# Designing an antibody Fv against the TipAS antibiotic-recognition domain

A protein surface crowded with charges poses an awkward problem: a binder has to displace water from those groups and offer suitable partners in return. This site on the TipAS antibiotic-recognition domain-containing protein from Actinomycetota was mostly helical, with carboxylates and arginines interspersed among hydrophobic side chains.

Target sequence: MKDSEVFEGADDVQQEKWERDLIEKYPESASHVAESKQRMSGWSKEDVVLIQKELAEIDARLVELIDAGVEPEDSRTQDVIADHFRWVSQFWSPNAEAYVALGDMYNESPDFLERFNGIHPKLAPFQRDAMAHYALNALINE

Starting Fv: VH: QVQLQQSRAELARPGASVKMSCKASGYTFTGSHLQWVKQRPGQALEWIGYILPRSGGSKNNQKFKDKATLTADKSSSTAYMQLSSLTSDDSAVYYCARATVNRAYWGQGTTLTVSS VL: DIVLTQSPAILSVTPGDSVSLSCRASQSVGNNLHWYQQRSHESPRLLITYASRLASGIPSRFSGNGSGTDFTLNINSVETEDFGMYFCQQSYNITYTFGGGTKLEIK

Modelled complex:
């Protein structure tokens, strides 16, 4: 599960270094990292495996859409992003602005980019655009 | 349009097992978790667990760890829940459910009656 | 596990009244709190997601507010179709839980 460093998930010393580097570059992430650690403190090893499987399934669904030429704004893509938002929400509670920022961070952080590019070369920008659309249309209320 | 169609009512004896189904249509079945919920007559909803239909991974409420087994068949877009070692406490309506963007889809429920 | 306590257990009202239903969590759940309606002999129906977001197709007379441990579902000018059970649900941790419910009944 190497770079399955789920933004909030993971294990061991590599995760601590990643968190430190992330907070140094994005100080607002400190509270999200802290909340994630608190929520995960009660998780079993089986829980971690399941959470990682959920993310892997989301990744696979997005790759299938990309390969089929489906756009980030398509309702099929947006259904997957709704599942991704729920997945993130297990770790911390994003608002619309934070969810957009997370998608931007996937494309700006070298560690995130390495993970996404290892899955599919178009995934990071596709998911960022899909997350931005979701935030605008599903998370922002009147 | 998303639909979750559940199997018919079941009548079972104590100690038996039953397997009920939840057939999905109108969306891509895989990738998204599918939940199961119990409701005894006149009582609150009780979360049983969920399954990831693509991988078969599942998480159960500890109360149902040895009671409920969750599986899925991707080729038929159908999720299953098997209840074992039935007792009268297992008599209830059982729902399958899925959430998407600002929506939730619930099956119509399967009534299980456990009688001697 | 996170316990959700709903109050009151029964709320008797006349159509046209405005009401508030309470859900209290045993620990903070952030905004990971959802509200469901269940009419007699029907499956649950999502009303509010993430504390305050109105679900698709739900009338604007429904609203939700709160965060952390204290949440409220508001129904402005109750209609006859609104009578039934209301449940809150948390999705904060991997093990979800429901509240005990509030029955909204005609006075």

All structures and binding outcomes here were computed, and none came from an experiment. HC and LC mark the binder's heavy and light chains, and residues without either label belong to the target. Numbering is sequential along each chain. Each variant was compared with its parent, the best design up to that point.

## The LC loops near R39 and the HC loops near L50 and R61

The first variant changed Y to G at LC position 92, where the tyrosine had rested against target R39. Predicted binding stayed about the same, and the parent was kept. The glycine only grazed R39 and Q90, while LC R53 picked up a contact with A138. The ring apparently contributed little overall in this setting.

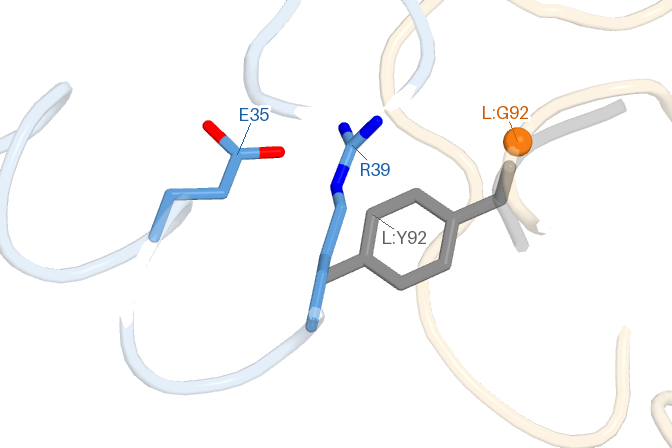
Y to G at LC position 92 near target E35 and R39, with the old side chain in gray, the new residue in orange and the target's residues in blue. Each close-up shows one of several predicted models, with close polar atoms joined by dashes; the text goes by what most predictions agree on, which may be fewer bonds.

Next came S to Q at HC position 32, Y to F at HC position 50 and G to Q at HC position 57. The serine had hydrogen-bonded to D83, the tyrosine had touched L50 and hydrogen-bonded to E54, and the glycine had brushed L50 and K53. This variant ranked far worse and could not be placed reliably on the target. Losing the tyrosine hydroxyl or crowding two small positions could each have been responsible.

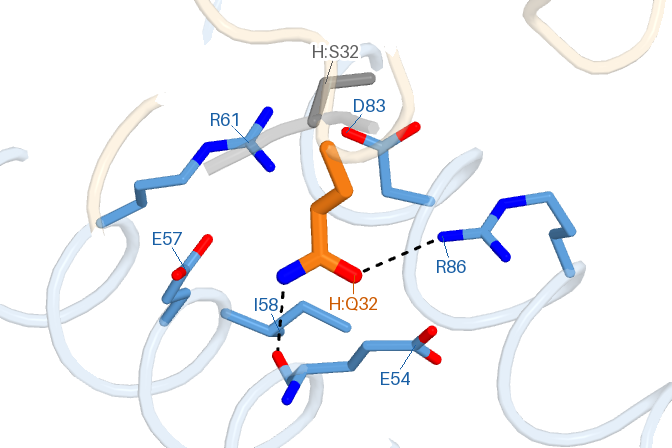
S to Q at HC position 32, with target E54, R61, D83 and R86.

LC N32 had made only light contact with R39, S89 and S93. Changing N to G at that position was predicted to weaken binding greatly, and no dependable binding geometry emerged. Such faint contacts did not explain the loss, although glycine may have loosened the loop.

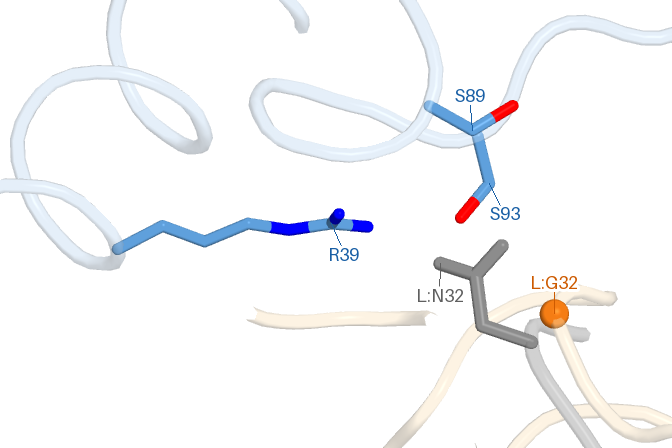
N to G at LC position 32, beside target R39, S89 and S93.

Another variant combined N to E at LC position 32 with G to M at HC position 57 and N to A at HC position 102. All three old residues had been marginal contacts, with HC N102 just reaching A138. The combination came out far behind in the prediction. Its placement was uncertain, so no cause could be singled out.

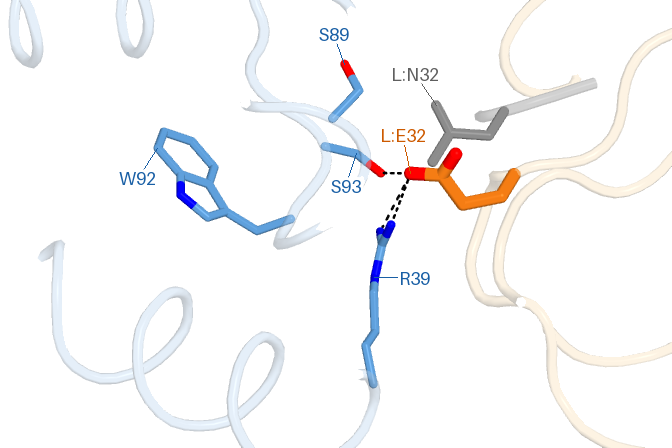
N to E at LC position 32, with target R39, S89, W92 and S93.

G to D at HC position 31 was tried with R to Y at HC position 54 and N to I at LC position 31. The glycine backbone had hydrogen-bonded to R61, the arginine had lain against E57 and formed a salt bridge with E64, and the asparagine had skimmed S93. The modelled interaction got much weaker, leaving no trustworthy contacts to inspect. One possibility was that adding an aspartate while removing an arginine suited the nearby target carboxylates poorly.

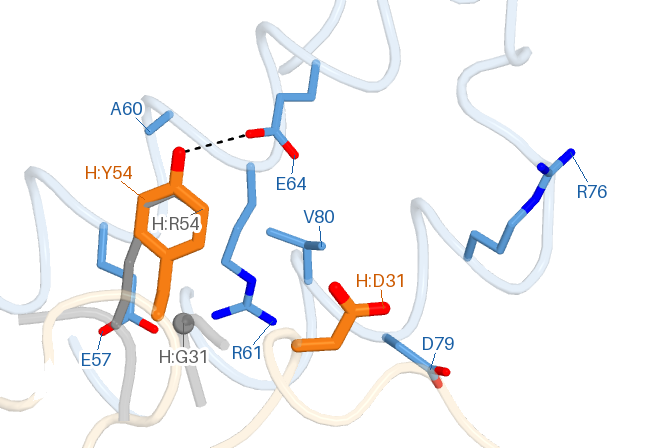
G to D at HC position 31 and R to Y at HC position 54, among target E57, R61, E64, R76 and D79.

G to K at HC position 57 was then tested alone, at the glycine lying just within reach of L50 and K53. It ranked far worse, with no well-defined complex. Repulsion from K53 was conceivable, but neutral glutamine and methionine had also appeared here in losing variants. A need for glycine's small size or backbone freedom would fit all three.

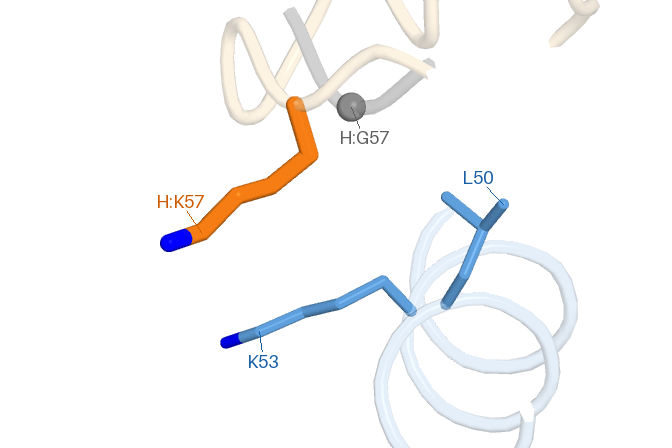
G to K at HC position 57, next to target L50 and K53.

The following variant carried S to T at HC position 32, V to I at HC position 101 and I to Y at LC position 94. The serine had bonded to D83, the valine had lightly touched A82 and Y134, and the isoleucine had nestled against W43, D47 and I51. Predicted binding fell sharply, and the Fv's position became uncertain. All three side chains grew, so crowding was plausible, perhaps where tyrosine replaced the well-seated isoleucine.

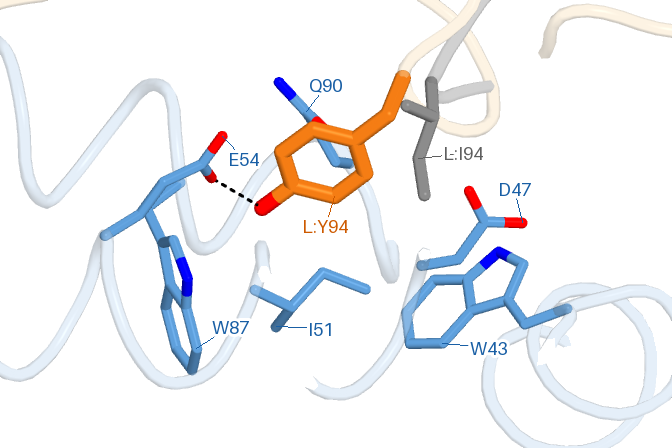
I to Y at LC position 94, with target W43, D47, I51 and Q90.

## The target's C-terminal segment and R86

At LC position 53, R to H replaced an arginine that had leaned on L139. The variant ranked worse, and its contacts could not be assigned with confidence. Histidine is shorter and mostly uncharged, so it may have been a poorer partner for the end of the target's last helix.

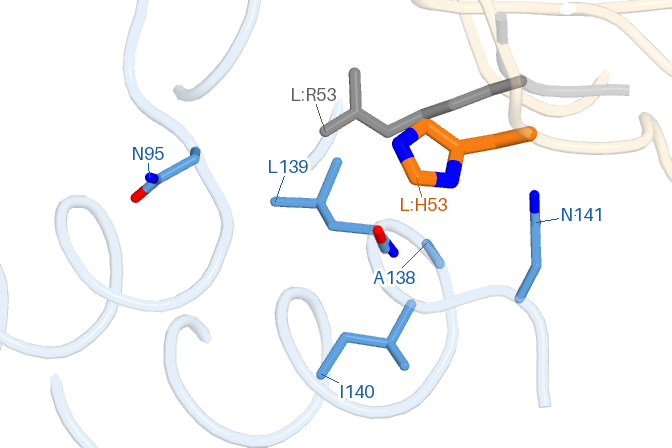
R to H at LC position 53, near target A138, L139, I140 and N141.

At LC position 91, S to D replaced a serine that had made no consistent contact with the target. The substitution was predicted to strengthen binding, and this variant became the parent. The aspartate formed a salt bridge with R86, while new hydrogen bonds joined LC N32 to R39 and LC R53 to the backbone of A138. The likely reason for the gain was that an unused position now supplied a countercharge to a target arginine.

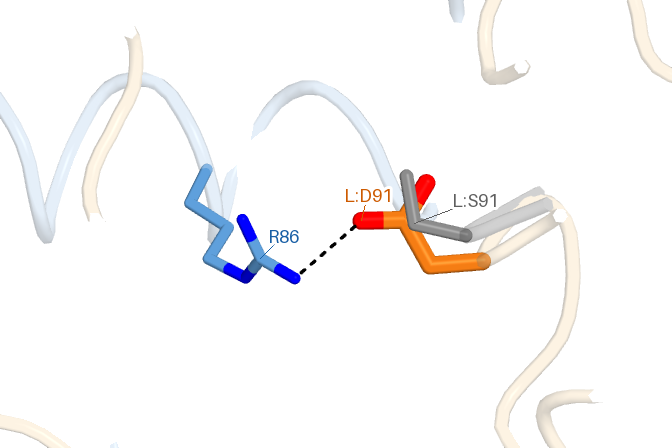
S to D at LC position 91, with target R86.

L to M at HC position 52, R to K at LC position 53 and Y to G at LC position 92 came together. In the parent, the leucine had contacted L50, K53, E54 and E57. The arginine had bonded to the backbone of A138 and L139, and the tyrosine had bonded to E35 while resting on R39. The modelled interaction got much stronger, and all three substitutions were carried forward.

The Fv shifted on the target. HC M52 lay against E54 and E57, LC K53 touched A138 and bonded to the I140 backbone, and the backbone of LC G92 bonded to R39. HC H33 also engaged D83, although the salt bridge from HC K59 to D47 was among the contacts lost. The benefit may have come from this overall reseating. No single substitution could be credited, and the glycine alone had made no clear difference in the starting design.

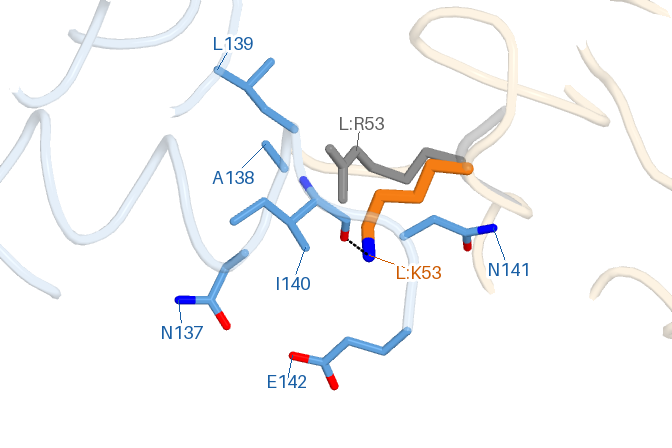
R to K at LC position 53 beside target N137 through E142, with the old binder laid onto the new pose.

The next variant changed V to P at HC position 101, N to F at HC position 102 and G to F at LC position 92. By now the valine sat against Y134 and A138, the asparagine bonded to the N137 backbone, and the glycine bonded to R39. It finished far behind the parent in the prediction, without a reliable bound arrangement. Proline may have distorted the third HC loop, and phenylalanine could not supply the asparagine's side-chain hydrogen bond.

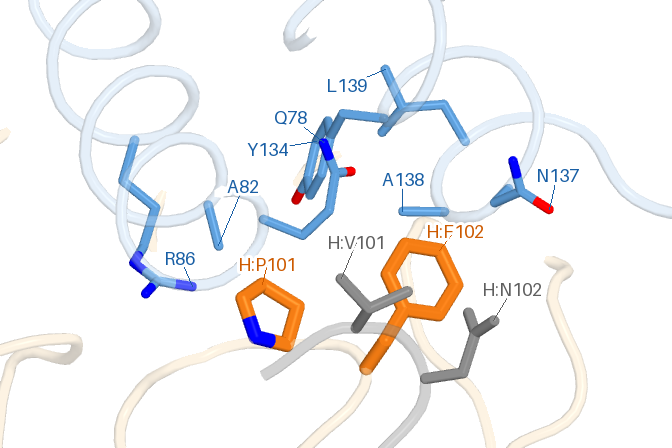
V to P at HC position 101 and N to F at HC position 102 near target Y134, N137 and A138, with the variant laid onto the earlier design's pose.

## The helix around R61 and the surrounding contacts

G to Y at HC position 31 was combined with R to Y at HC position 54 and N to G at LC position 93. The glycine had offered only its backbone bond to R61, the arginine had contacted E57 and paired with E64, and the asparagine had brushed S89 and Q90. This variant ranked better and became the parent.

HC Y31 kept the backbone bond, spread across R61, E64, L65, R76 and V80, and hydrogen-bonded to E64. HC Y54 lay along E57, A60, R61 and E64, whereas LC G93 hardly reached Q90. Nearby, HC T28 met R76 and HC S32 met D79. Arginine and glutamate have hydrocarbon stems that a ring can cover, so the added packing probably outweighed the lost salt bridge. The same HC Y54 had appeared in an earlier losing variant, which suggested that its companions or the background mattered.

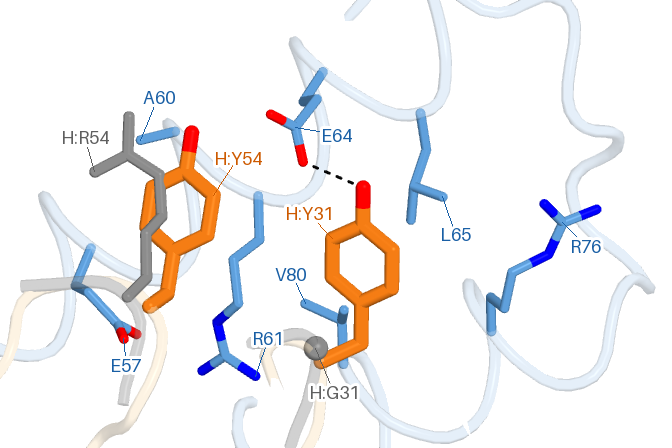
G to Y at HC position 31 and R to Y at HC position 54, with target E57, A60, R61, E64, L65, R76 and V80.

S to P at LC position 52 altered a residue whose backbone had hydrogen-bonded to N141. The ranking was essentially unchanged, so the serine stayed. Proline preserved the bond, LC K53 gained a contact with I140, and HC S55 lost one with E57. A contact made through the backbone plausibly explained the tolerance.

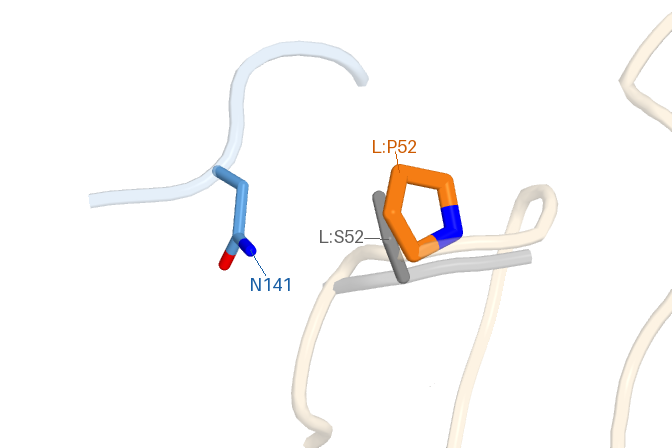
S to P at LC position 52, beside target N141.

M to K at HC position 52, Y to W at HC position 54 and G to T at LC position 92 followed. The methionine had touched E54, the tyrosine had run along the helix from E57 to E64, and the glycine had grazed R39, S89 and Q90. Together they were predicted to weaken binding substantially. The lysine made a salt bridge with E57, but the tryptophan rested only on R61, HC Y31 lost its packing against R61, and the threonine made little contact. The new charge pair apparently could not offset poorer coverage of the helix.

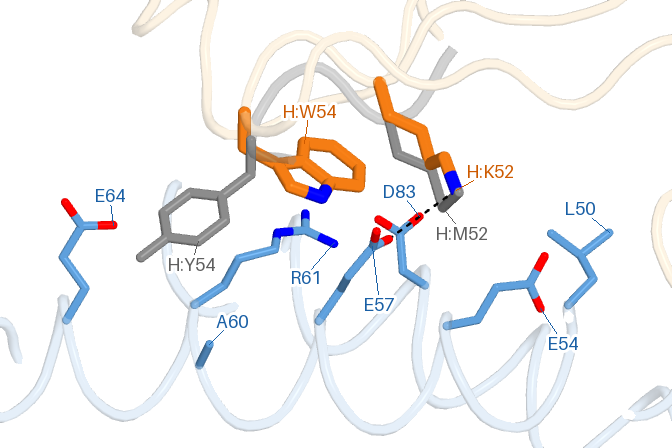
Y to W at HC position 54 and M to K at HC position 52, with target E54, E57, A60, R61 and E64.

V to S at HC position 101 put a small polar group where valine had contacted Y134 and A138. It came out about level in the prediction and was not kept. The serine only skimmed A82, R86 and Y134, and some packing around R76, D79 and E64 disappeared. A new backbone bond from HC T100 to R86 and a salt bridge from HC R103 to D79 may have compensated.

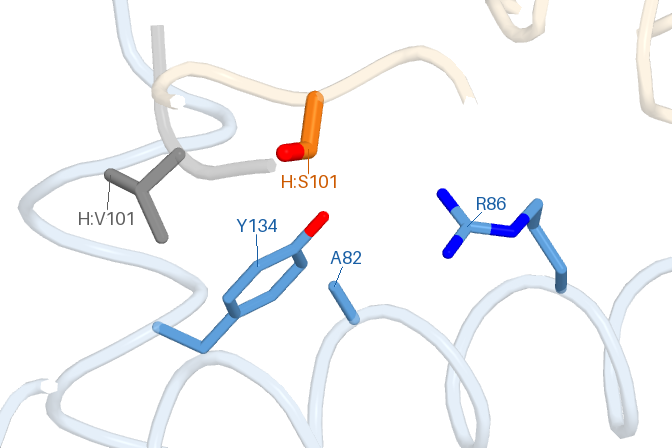
V to S at HC position 101 near target A82, R86 and Y134, with the old binder laid onto the new pose.

Another variant restored starting residues through Y to G at HC position 31, Y to R at HC position 54 and G to Y at LC position 92. The two HC rings had covered the patch around R61, while the LC glycine had made only slight contacts. The modelled interaction became far weaker. HC R54 regained its salt bridge with E64 and LC Y92 bonded to E35 and R39, but HC G31 retained only its backbone bond. This supported the value of broad aromatic packing, without isolating either HC position.

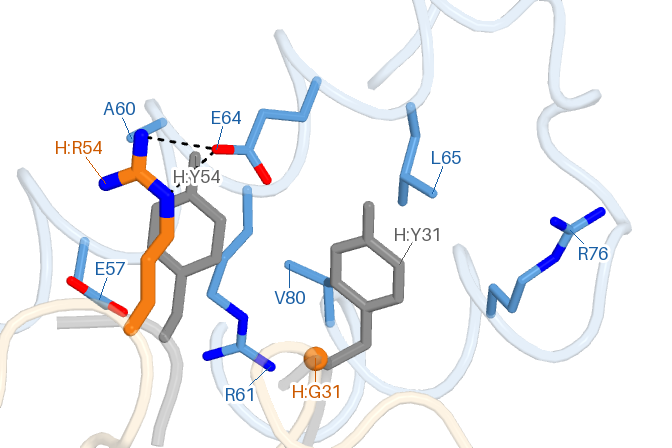
Y to G at HC position 31 and Y to R at HC position 54, with target E57, R61, E64, L65, R76 and V80.

Y to R at HC position 31 and Y to I at HC position 54 replaced the same rings around R61. They came with K to H at LC position 53, where lysine had touched A138 and bonded to the backbone of N137 and I140. The variant ranked far worse. HC R31 kept the backbone bond and reached L65 but brought its positive charge close to R76, and HC I54 contacted only E57 and R61. The histidine still bonded to the target backbone, at A138 and I140. Repulsion and reduced packing were likely causes, though histidine had also been unfavorable on its own.

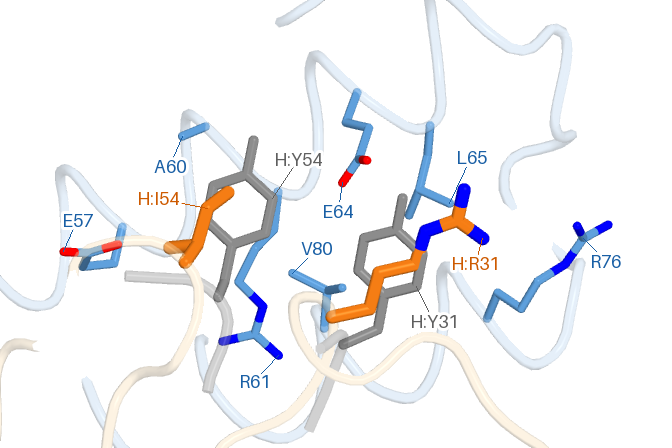
Y to R at HC position 31 and Y to I at HC position 54, with target E57, R61, E64, L65 and R76.

## The interface as a whole

The best design ranked far better than the start and had a confidently predicted interface. It carried HC Y31, HC M52 and HC Y54, together with LC K53, LC D91, LC G92 and LC G93.

Final Fv: VH: QVQLQQSRAELARPGASVKMSCKASGYTFTYSHLQWVKQRPGQALEWIGYIMPYSGGSKNNQKFKDKATLTADKSSSTAYMQLSSLTSDDSAVYYCARATVNRAYWGQGTTLTVSS VL: DIVLTQSPAILSVTPGDSVSLSCRASQSVGNNLHWYQQRSHESPRLLITYASKLASGIPSRFSGNGSGTDFTLNINSVETEDFGMYFCQQDGGITYTFGGGTKLEIK

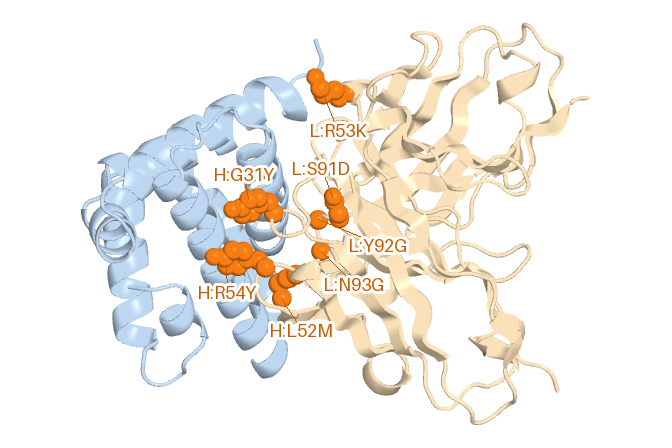
The whole final complex, with the target in pale blue, the binder in pale orange and the side chains that differ from the start as orange spheres.

The predictions favored tyrosines at HC positions 31 and 54 to cover the helical surface around R61, and an aspartate at LC position 91 to pair with R86. That aspartate was the only gain traced to a single substitution. Methionine at HC position 52, lysine at LC position 53 and glycine at LC position 92 were favored as a set, with the lysine reaching the target's C-terminal backbone. Retained residues filled out the interface: HC H33 met R61 and D83, HC Y50 and HC K59 engaged E54, HC R98 paired with D79, LC Y50 lay against F85 and L139, and LC I94 sat against W43.

The predictions argued against enlarging HC G57, removing the side chain of LC N32 or placing histidine at LC position 53. Charged residues at HC position 31 and tryptophan or isoleucine at HC position 54 also looked unfavorable, though they were tested only in combinations. Overall, the modelled site preferred broad packing across its charged helices, supported by well-placed countercharges, and an extra salt bridge did not rescue variants that gave up that packing.